# Stepwise mutation of a nanobody against a Marinoscillum GNAT family N-acetyltransferase

Target, the Marinoscillum GNAT family N-acetyltransferase: MSFEPMHQNVEKSQFELNHKGHTALLLYKQNKGSKRIYLVHTEVPEAIQNEGVGQQLVKEALDFVVQNELKVVPLCPLVIAYLKRHPAYHGVIDESSKKDFVR

Starting nanobody, numbered sequentially along the chain: QVQLQESGGGLVQAGGSLRLSCAASGNVELIFGEGWYRQAPGKERELVASIIFTGSTDYADSVKGRFTISRDNAKNTVYLQMNSLKPEDTAVYYCAAALPRIGMRGYVTEGDFGYWGQGTQVTVSS

Backbone model:
């Protein structure tokens, strides 16, 4: 399935993915000038659940982290689960969180 | 590793206004949100207003339309503007801060606050 590209909503501190007229979001916290980004909470509207939207949003957010040379502190369970399945991203996990991904 | 200091409490006549301040110091980068609690003698502590890092706010029904929470990010200070004060607003007011945790939502609840100020007395006379 093909998705529209993720959009960063700076005013609301969230990444957004529009799909079939609905918007899924991933709330983040990044202090000005910090290389550390907290990935806090994901919401996927009921109408587009079970279509891979949440996983696609997490993937694109992590790609954003890589592209911008940031370090992620994963607080959202969906992000944590995604990282456990995709070790290639482990290099961007902030030192404070790396112990949760040993092995 | 976050310290909170309230100020601005005092004695005020009913119908009057007061502004409380809460200055945060220490590891303020970690603050997800702040709240104001109050506790009157013989009563349980209650959350009256909260604000998170996005600027989103929430209020107890008893203060809606009268109290406003705001934040000055440059000063790491949160304010509670209290208008149209009533004798039943008399209480010790506490500032509290919540830090990020796994499973945190896009808002704060009463269980999220782990750092507390010492409290400032607000007394509203008739």
């Amino acid at each position: 399935m093909s998705f529209e590209p993720m959009h960063q909503n700076v005013e609301k501190s969230q990444f957004e993915l529009n799909h079939k007229g609905h918007t899924a979001l991933l709330l983040y916290k990044q202090n000005k000038g910090s290389k550390r980004i907290y990935l806090v909470h994901t919401e996927v509207p009921e109408a587009i659940q079970n279509e891979g939207v949440g996983q696609q949003l997490v993937k694109e957010a992590l790609d954003f982290v890589v592209q911008n040379e940031l370090k992620v502190v994963p607080l959202c369970p969906l992000v944590i689960a995604y990282l456990k399945r995709h070790p290639a991203y482990h290099g961007v996990i902030d030192e404070s969180s790396k112990k949760d991904f040993v092995r | 590793q976050v310290q909170l200091q309230e100020s601005g409490g005092g004695l005020v006549q009913a119908g009057g206004s007061l502004r409380l301040s809460c200055a945060a110091s220490g590891n303020v980068e970690l603050i997800f949100g702040e709240g104001w609690y109050r506790q009157a003698p013989g009563k349980e502590r209650e959350l009256v207003a909260s604000i998170i890092f996005t600027g989103s706010t929430d209020y107890a029904d008893s203060v809606k339309g009268r109290f406003t929470i705001s934040r000055d990010n440059a000063k790491n200070t949160v304010y509670l503007q209290m208008n149209s004060l009533k004798p039943e607003d008399t209480a010790v007011y506490y500032c509290a801060a919540a830090l990020p945790r796994i499973g945190m939502r896009g808002y704060v609840t009463e269980g999220d606050f782990g750092y507390w100020g010492q409290g400032t007395q607000v007394t509203v006379s008739s």

All structures and binding effects were computed, not measured.

## 1. M104L

Met104, in the nanobody's CDR3, rested against target Val40. Its replacement by leucine was predicted to be neutral, and the starting sequence remained the working design. Leu104 only grazed target Val40 and His41. Elsewhere, binder Phe53 gained contact with target Ser13, while binder Glu29 lost its salt bridge to target Arg36, so gains and losses may have balanced.

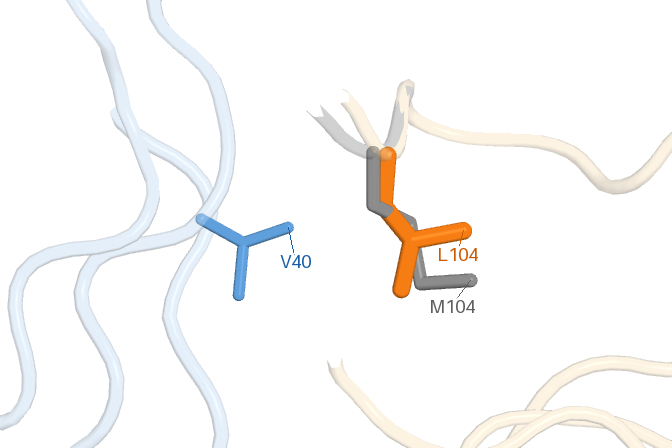
M104L beside target Val40, with the old side chain in gray, the new one in orange and target residues in blue. These views use one predicted model apiece and draw its polar contacts as dashes; the discussion ignores those that don't recur across predictions.

## 2. M104L and G114D

This candidate paired M104L, at the contact with target Val40, with a mutation of CDR3 Gly114, which had no stable target contact. It was predicted to bind better and became the working design.

Asp114 made no lasting contact either. The interface shifted as in candidate 1, and also lost binder Phe53's packing on target Leu27 and binder Gly103's backbone hydrogen bond to target Leu75. Because M104L alone had been neutral, G114D probably supplied the gain, although the contacts did not show how.

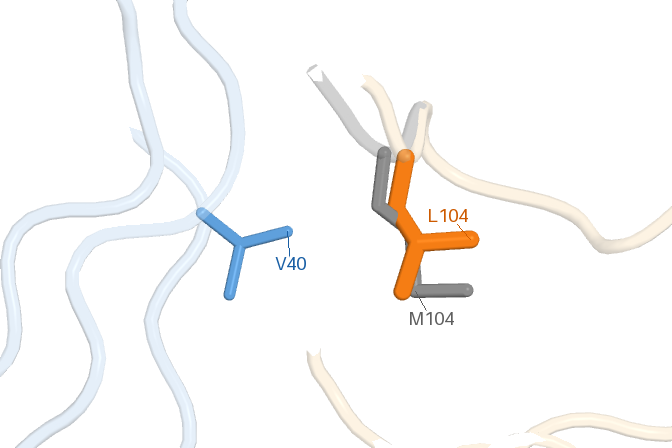
M104L near target Val40.

## 3. F32L and F53W

Phe32 in CDR1 lay against target Val40, and Phe53 in CDR2 against target Ser13 and Lys29. With both mutated, the candidate was expected to be a weaker binder and was dropped.

Leu32 contacted target Lys29 instead of Val40. Trp53 covered target Leu27, Tyr28, Lys29 and Val40 and hydrogen-bonded to the Tyr28 backbone. Around target Leu75, binder Pro100 and Gly103 gained contacts while Ile102 lost its packing. The larger ring's reach did not yield a net benefit, but neither mutation could be blamed individually.

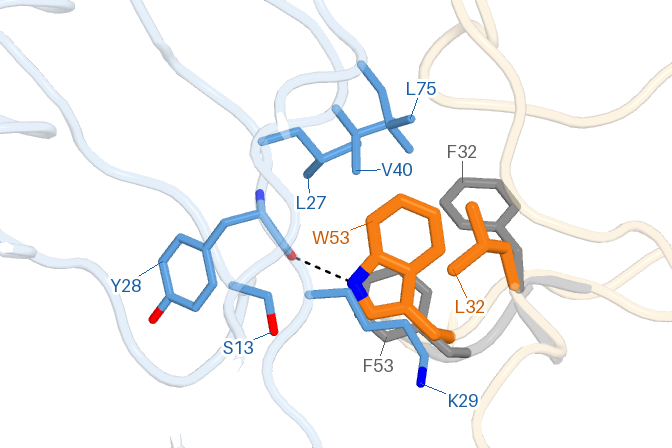
F53W and F32L among target Ser13, Leu27, Tyr28, Lys29, Val40 and Leu75.

## 4. E29D

Glu29 in CDR1 formed backbone hydrogen bonds to target Lys29 and Asn31 and leaned on Asn31. Shortening it was predicted to be neutral, leaving the working design unchanged. Asp29 lost the packing but kept the hydrogen bonds, suggesting that the backbone mattered more here than side-chain length.

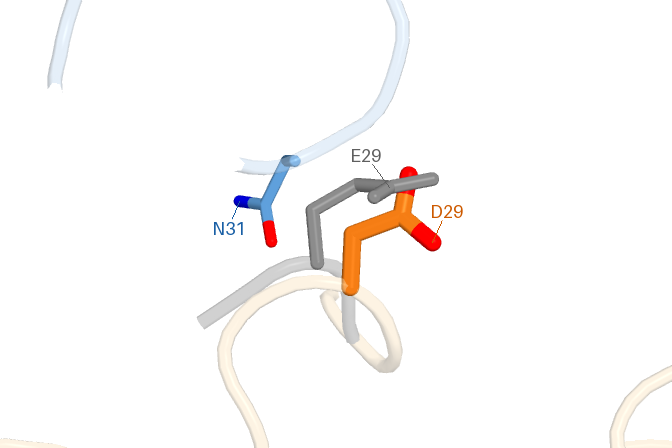
E29D next to target Asn31.

## 5. I102S and R105S

In CDR3, Ile102 packed against target Leu75 and Ile80, and Arg105 against target His41. The double serine candidate was predicted to be strongly deleterious and was rejected. Ser102 traded its hydrophobic contacts for a hydrogen bond to the Leu75 backbone, while Ser105 still met His41. Lost bulk or lost positive charge could have been responsible.

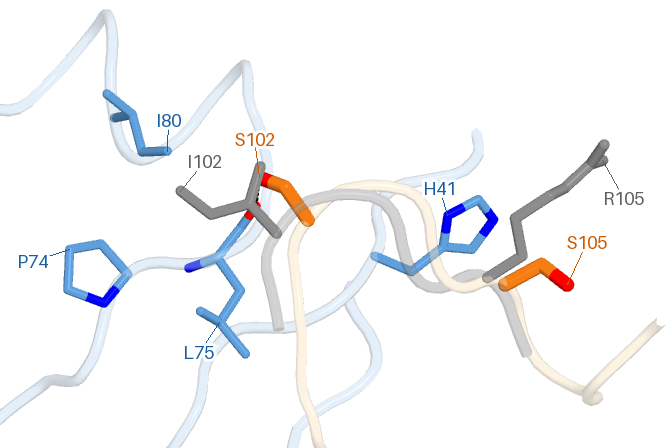
I102S and R105S with target His41, Pro74, Leu75 and Ile80.

## 6. E29N and F53Y

Binder Glu29 engaged target Lys29 and Asn31, while binder Phe53 sat on target Ser13 and Lys29. By the model, the double mutant was far less likely to bind, and it was discarded. It could not be placed reliably on the target, so the removed charge and the added hydroxyl both remained possible causes.

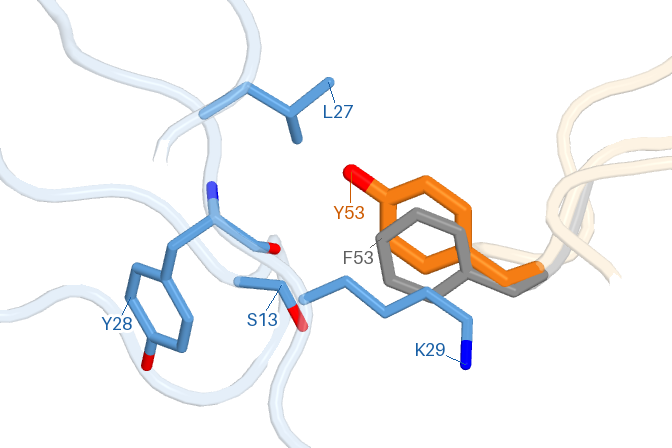
F53Y overlaid on the working design's pose, near target Ser13, Leu27, Tyr28 and Lys29.

## 7. I31K and R101A

Ile31 in CDR1 only brushed target Lys29, as Arg101 in CDR3 did target Leu75. This candidate was predicted to bind much worse and was not kept. No dependable binding geometry emerged. A new lysine near target Lys29 might have been repelled, or Arg101 might have supported its loop, but the paired mutations left this unresolved.

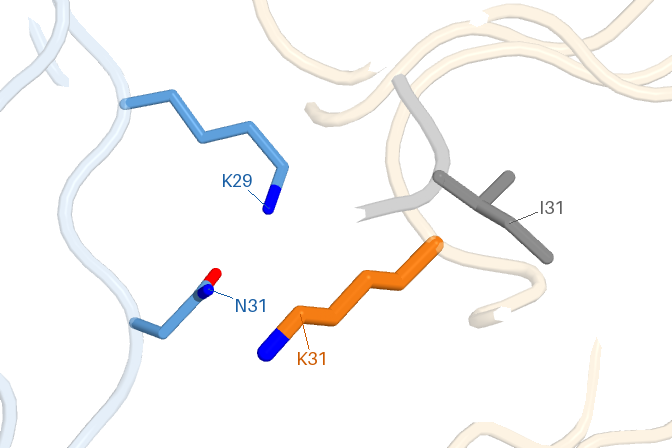
I31K superimposed on the working design's pose, beside target Lys29 and Asn31.

## 8. L104F

Binder Leu104 made only light contact with target Val40 and His41. With phenylalanine there, the candidate was comparable by the score, so leucine stayed.

Phe104 settled on Val40 and made a backbone hydrogen bond to His41. Binder Phe32 gained contacts with target Lys29, Tyr38 and Leu75, but binder Phe53 left target Ser13 and binder Pro100 left target Tyr38. Position 104 appeared to accept varied hydrophobic side chains without rewarding extra bulk.

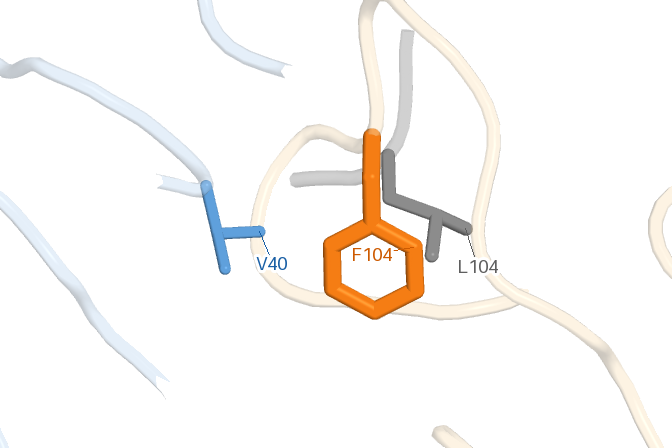
L104F against target Val40.

## 9. G106V

Gly106 in CDR3 lay at the edge of contact with target Leu27 and His41. Valine was predicted to be highly deleterious and was not adopted. It merely skimmed those residues and target Glu43, which did little to explain the loss. The loop may have needed a backbone conformation that glycine allows and a β-branched residue resists.

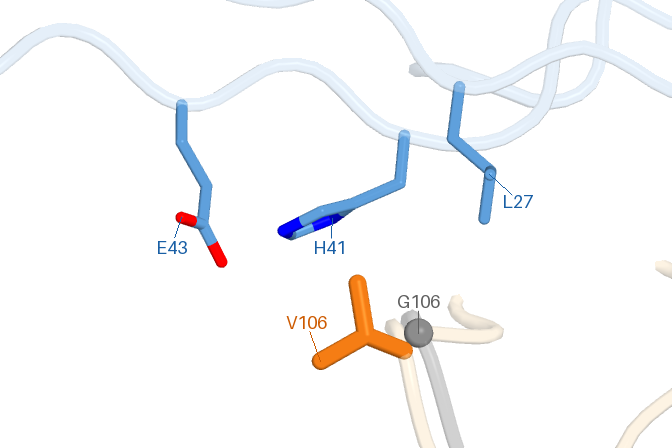
G106V near target Leu27, His41 and Glu43.

## 10. R105Y

Binder Arg105 lay against target His41. The tyrosine candidate was expected to be a far weaker binder and was set aside. Its position on the target was uncertain. A rigid, neutral ring was apparently no substitute for a flexible, positive side chain, perhaps because acidic target Glu43 lay nearby, although Arg105 had shown no salt bridge to it.

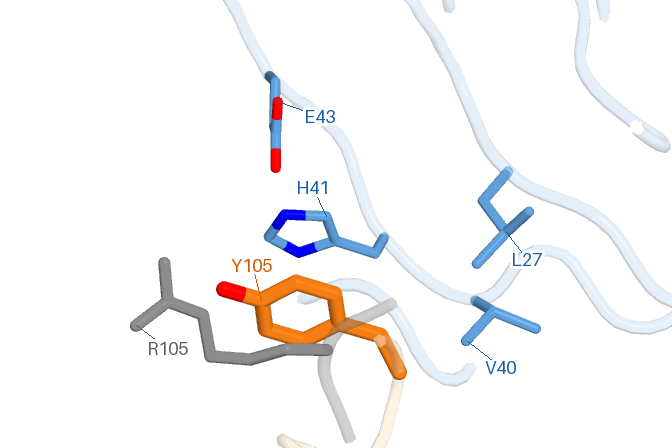
R105Y with target Leu27, Val40, His41 and Glu43.

## 11. I102S

Here serine alone replaced binder Ile102, which packed against target Leu75 and Ile80. The mutation was predicted to be neutral and was not carried forward. Ser102 kept only a faint contact with Leu75, so the isoleucine's packing seemed dispensable. This pointed to R105S, alone or in combination, as the source of the loss in candidate 5.

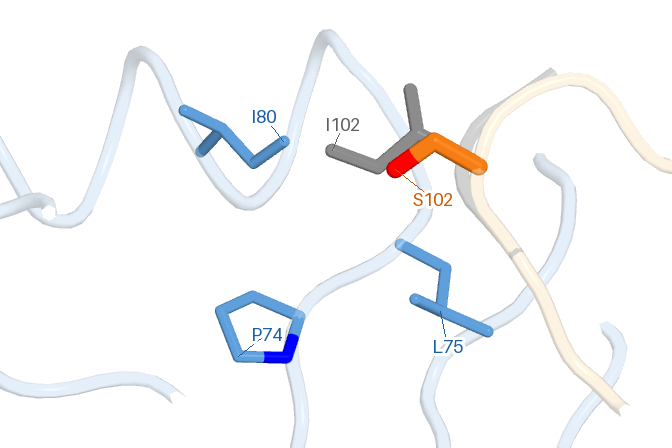
I102S beside target Pro74, Leu75 and Ile80.

## 12. F53R and T54E

In CDR2, Phe53 contacted target Ser13 and Lys29, while Thr54 grazed target Lys12, Ser13 and Leu27. Placing charges at both positions gave a candidate that was far inferior by the score, and it was dropped. No reliable complex was obtained. Arginine may have been a poor replacement for a ring beside target Lys29, but the effect of T54E could not be separated.

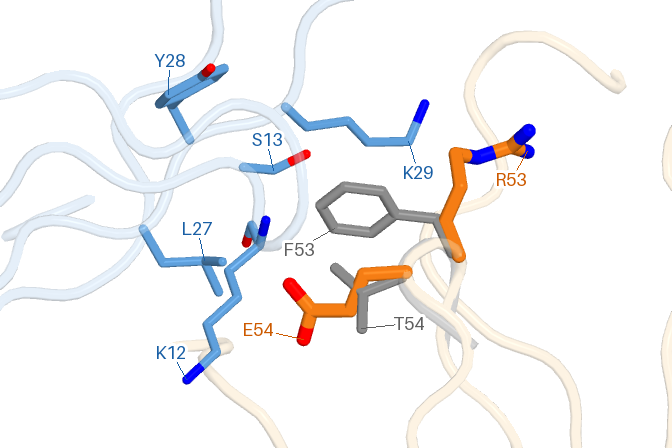
F53R and T54E laid over the working design's pose, with target Lys12, Ser13, Leu27, Tyr28 and Lys29.

## 13. I102R

Binder Ile102, still resting on target Leu75 and Ile80, was changed to arginine. This was predicted to be beneficial, and the candidate became the working design.

Arg102 retained both contacts and added a salt bridge to target Asp100. Arginine suits such a site because its aliphatic stem can lie on hydrophobic residues while its charged tip reaches an acid. Since isoleucine and serine had performed alike, the salt bridge was the likely source of the gain.

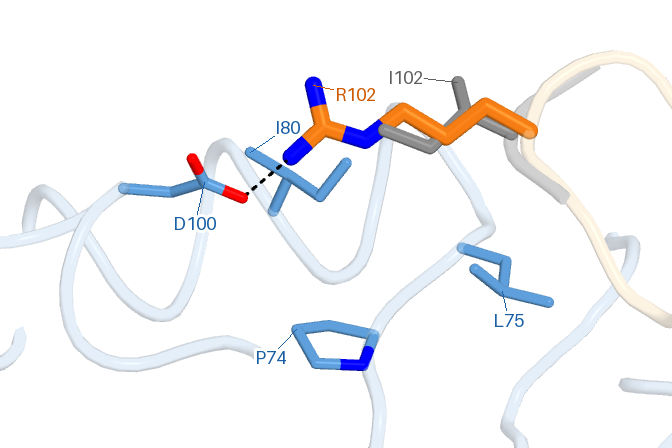
I102R with target Pro74, Leu75, Ile80 and Asp100.

## 14. L30T

Leu30 in CDR1 lightly touched target Lys29, Asn31 and Tyr38. Threonine was predicted to bind about equally well, and the working design stood. Thr30 stayed marginally in contact with Lys29 and Asn31 but not Tyr38, consistent with a peripheral position that contributed little.

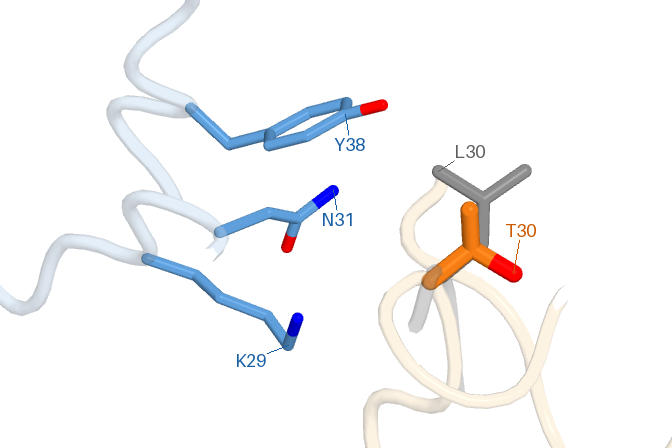
L30T near target Lys29, Asn31 and Tyr38.

## 15. R101N

Binder Arg101 had only a glancing contact with target Leu75. With asparagine in its place, the candidate was much less likely to bind, by the model, and was rejected. Asn101 touched Leu75 just as lightly, so the contacts offered no explanation. Together with candidate 7, the result suggested an indirect role for the arginine, through charge or loop shape.

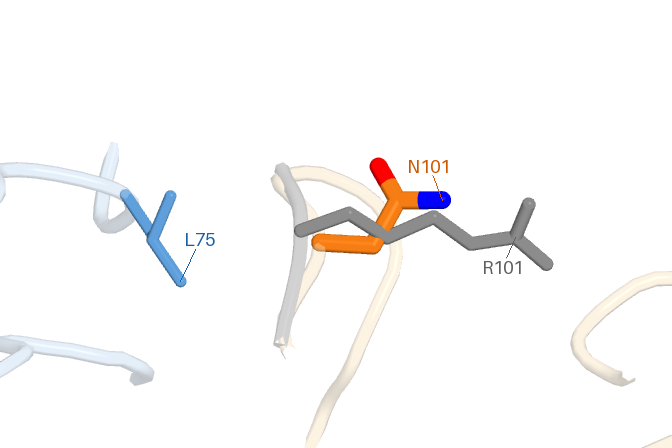
R101N beside target Leu75.

## 16. P100L

Pro100 in CDR3 rested on target Tyr38. The leucine candidate was expected to be a stronger binder and became the working design.

Leu100 spanned target Lys29, Tyr38 and Leu75. Binder Phe53 gained packing on target Leu27 and Tyr28, and binder Leu104 closed onto target Val40, which binder Phe32 left. The longer hydrophobic side chain probably filled this patch better, and removing proline's backbone constraint may have helped the loop settle.

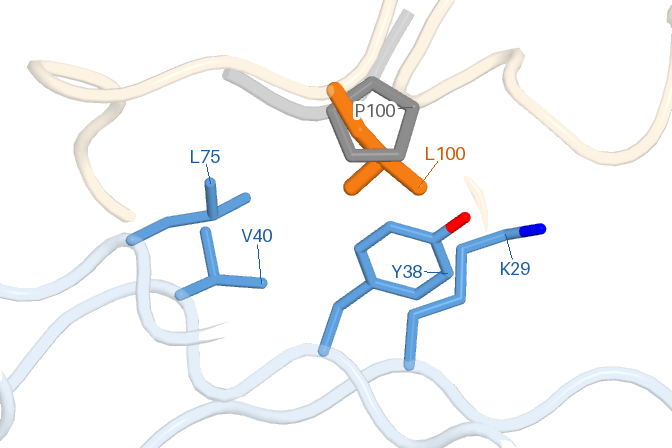
P100L among target Lys29, Tyr38, Val40 and Leu75.

## 17. F53S and L100I

Binder Phe53 covered target Ser13, Leu27, Tyr28 and Lys29, and binder Leu100 contacted target Lys29, Tyr38 and Leu75. Mutating both was predicted to be severely deleterious, and the candidate was discarded.

Ile100 kept leucine's partners, whereas Ser53 retained only Lys29. Binder Leu104 lost its hold on target Val40 and His41. New contacts from binder Ile31 to target Lys29, and from binder Thr54 to target Lys12 and Leu27, did not compensate. Loss of the aromatic ring was a plausible cause, although L100I may have contributed.

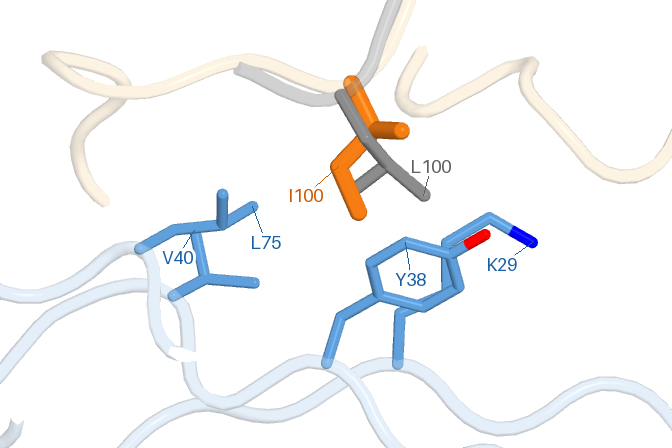
L100I with target Lys29, Tyr38, Val40 and Leu75.

## Final design and target preferences

Candidate 16 was the best overall. It carried P100L, I102R, M104L and G114D, had a confidently modelled interface and was predicted to bind far better than the starting nanobody.

Final sequence: QVQLQESGGGLVQAGGSLRLSCAASGNVELIFGEGWYRQAPGKERELVASIIFTGSTDYADSVKGRFTISRDNAKNTVYLQMNSLKPEDTAVYYCAAALLRRGLRGYVTEGDFDYWGQGTQVTVSS

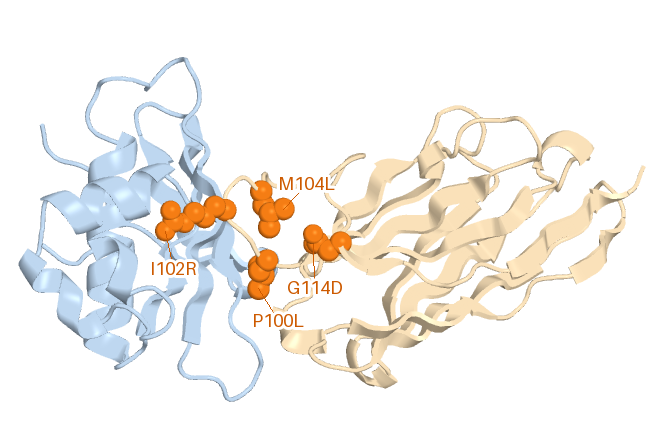
The final complex, with the target in pale blue, the nanobody in pale orange and mutated side chains as orange spheres.

The predictions favored hydrophobic coverage of the target's strands and adjoining Leu75, with a charge pair alongside. In CDR3, this meant leucine at 100 over target Lys29, Tyr38 and Leu75, and arginine at 102 reaching across target Leu75 and Ile80 to Asp100. Binder position 104, by target Val40, accepted methionine, leucine or phenylalanine. Aspartate at binder position 114 appeared to help indirectly.

In CDR2, the predictions supported keeping Phe53 over target Ser13 and Leu27 to Lys29, although it was only ever replaced alongside another mutation. In CDR1, Phe32 lay on target Leu27, and position 29 bonded through its backbone to target Lys29 and Asn31 with either acidic side chain. Binder position 30 tolerated threonine.

The clearest changes to avoid were replacements of binder Arg101, Arg105 and Gly106. Arg105 lay against target His41, while the other two made hardly any contact, so a light contact did not mean that a position was free to change.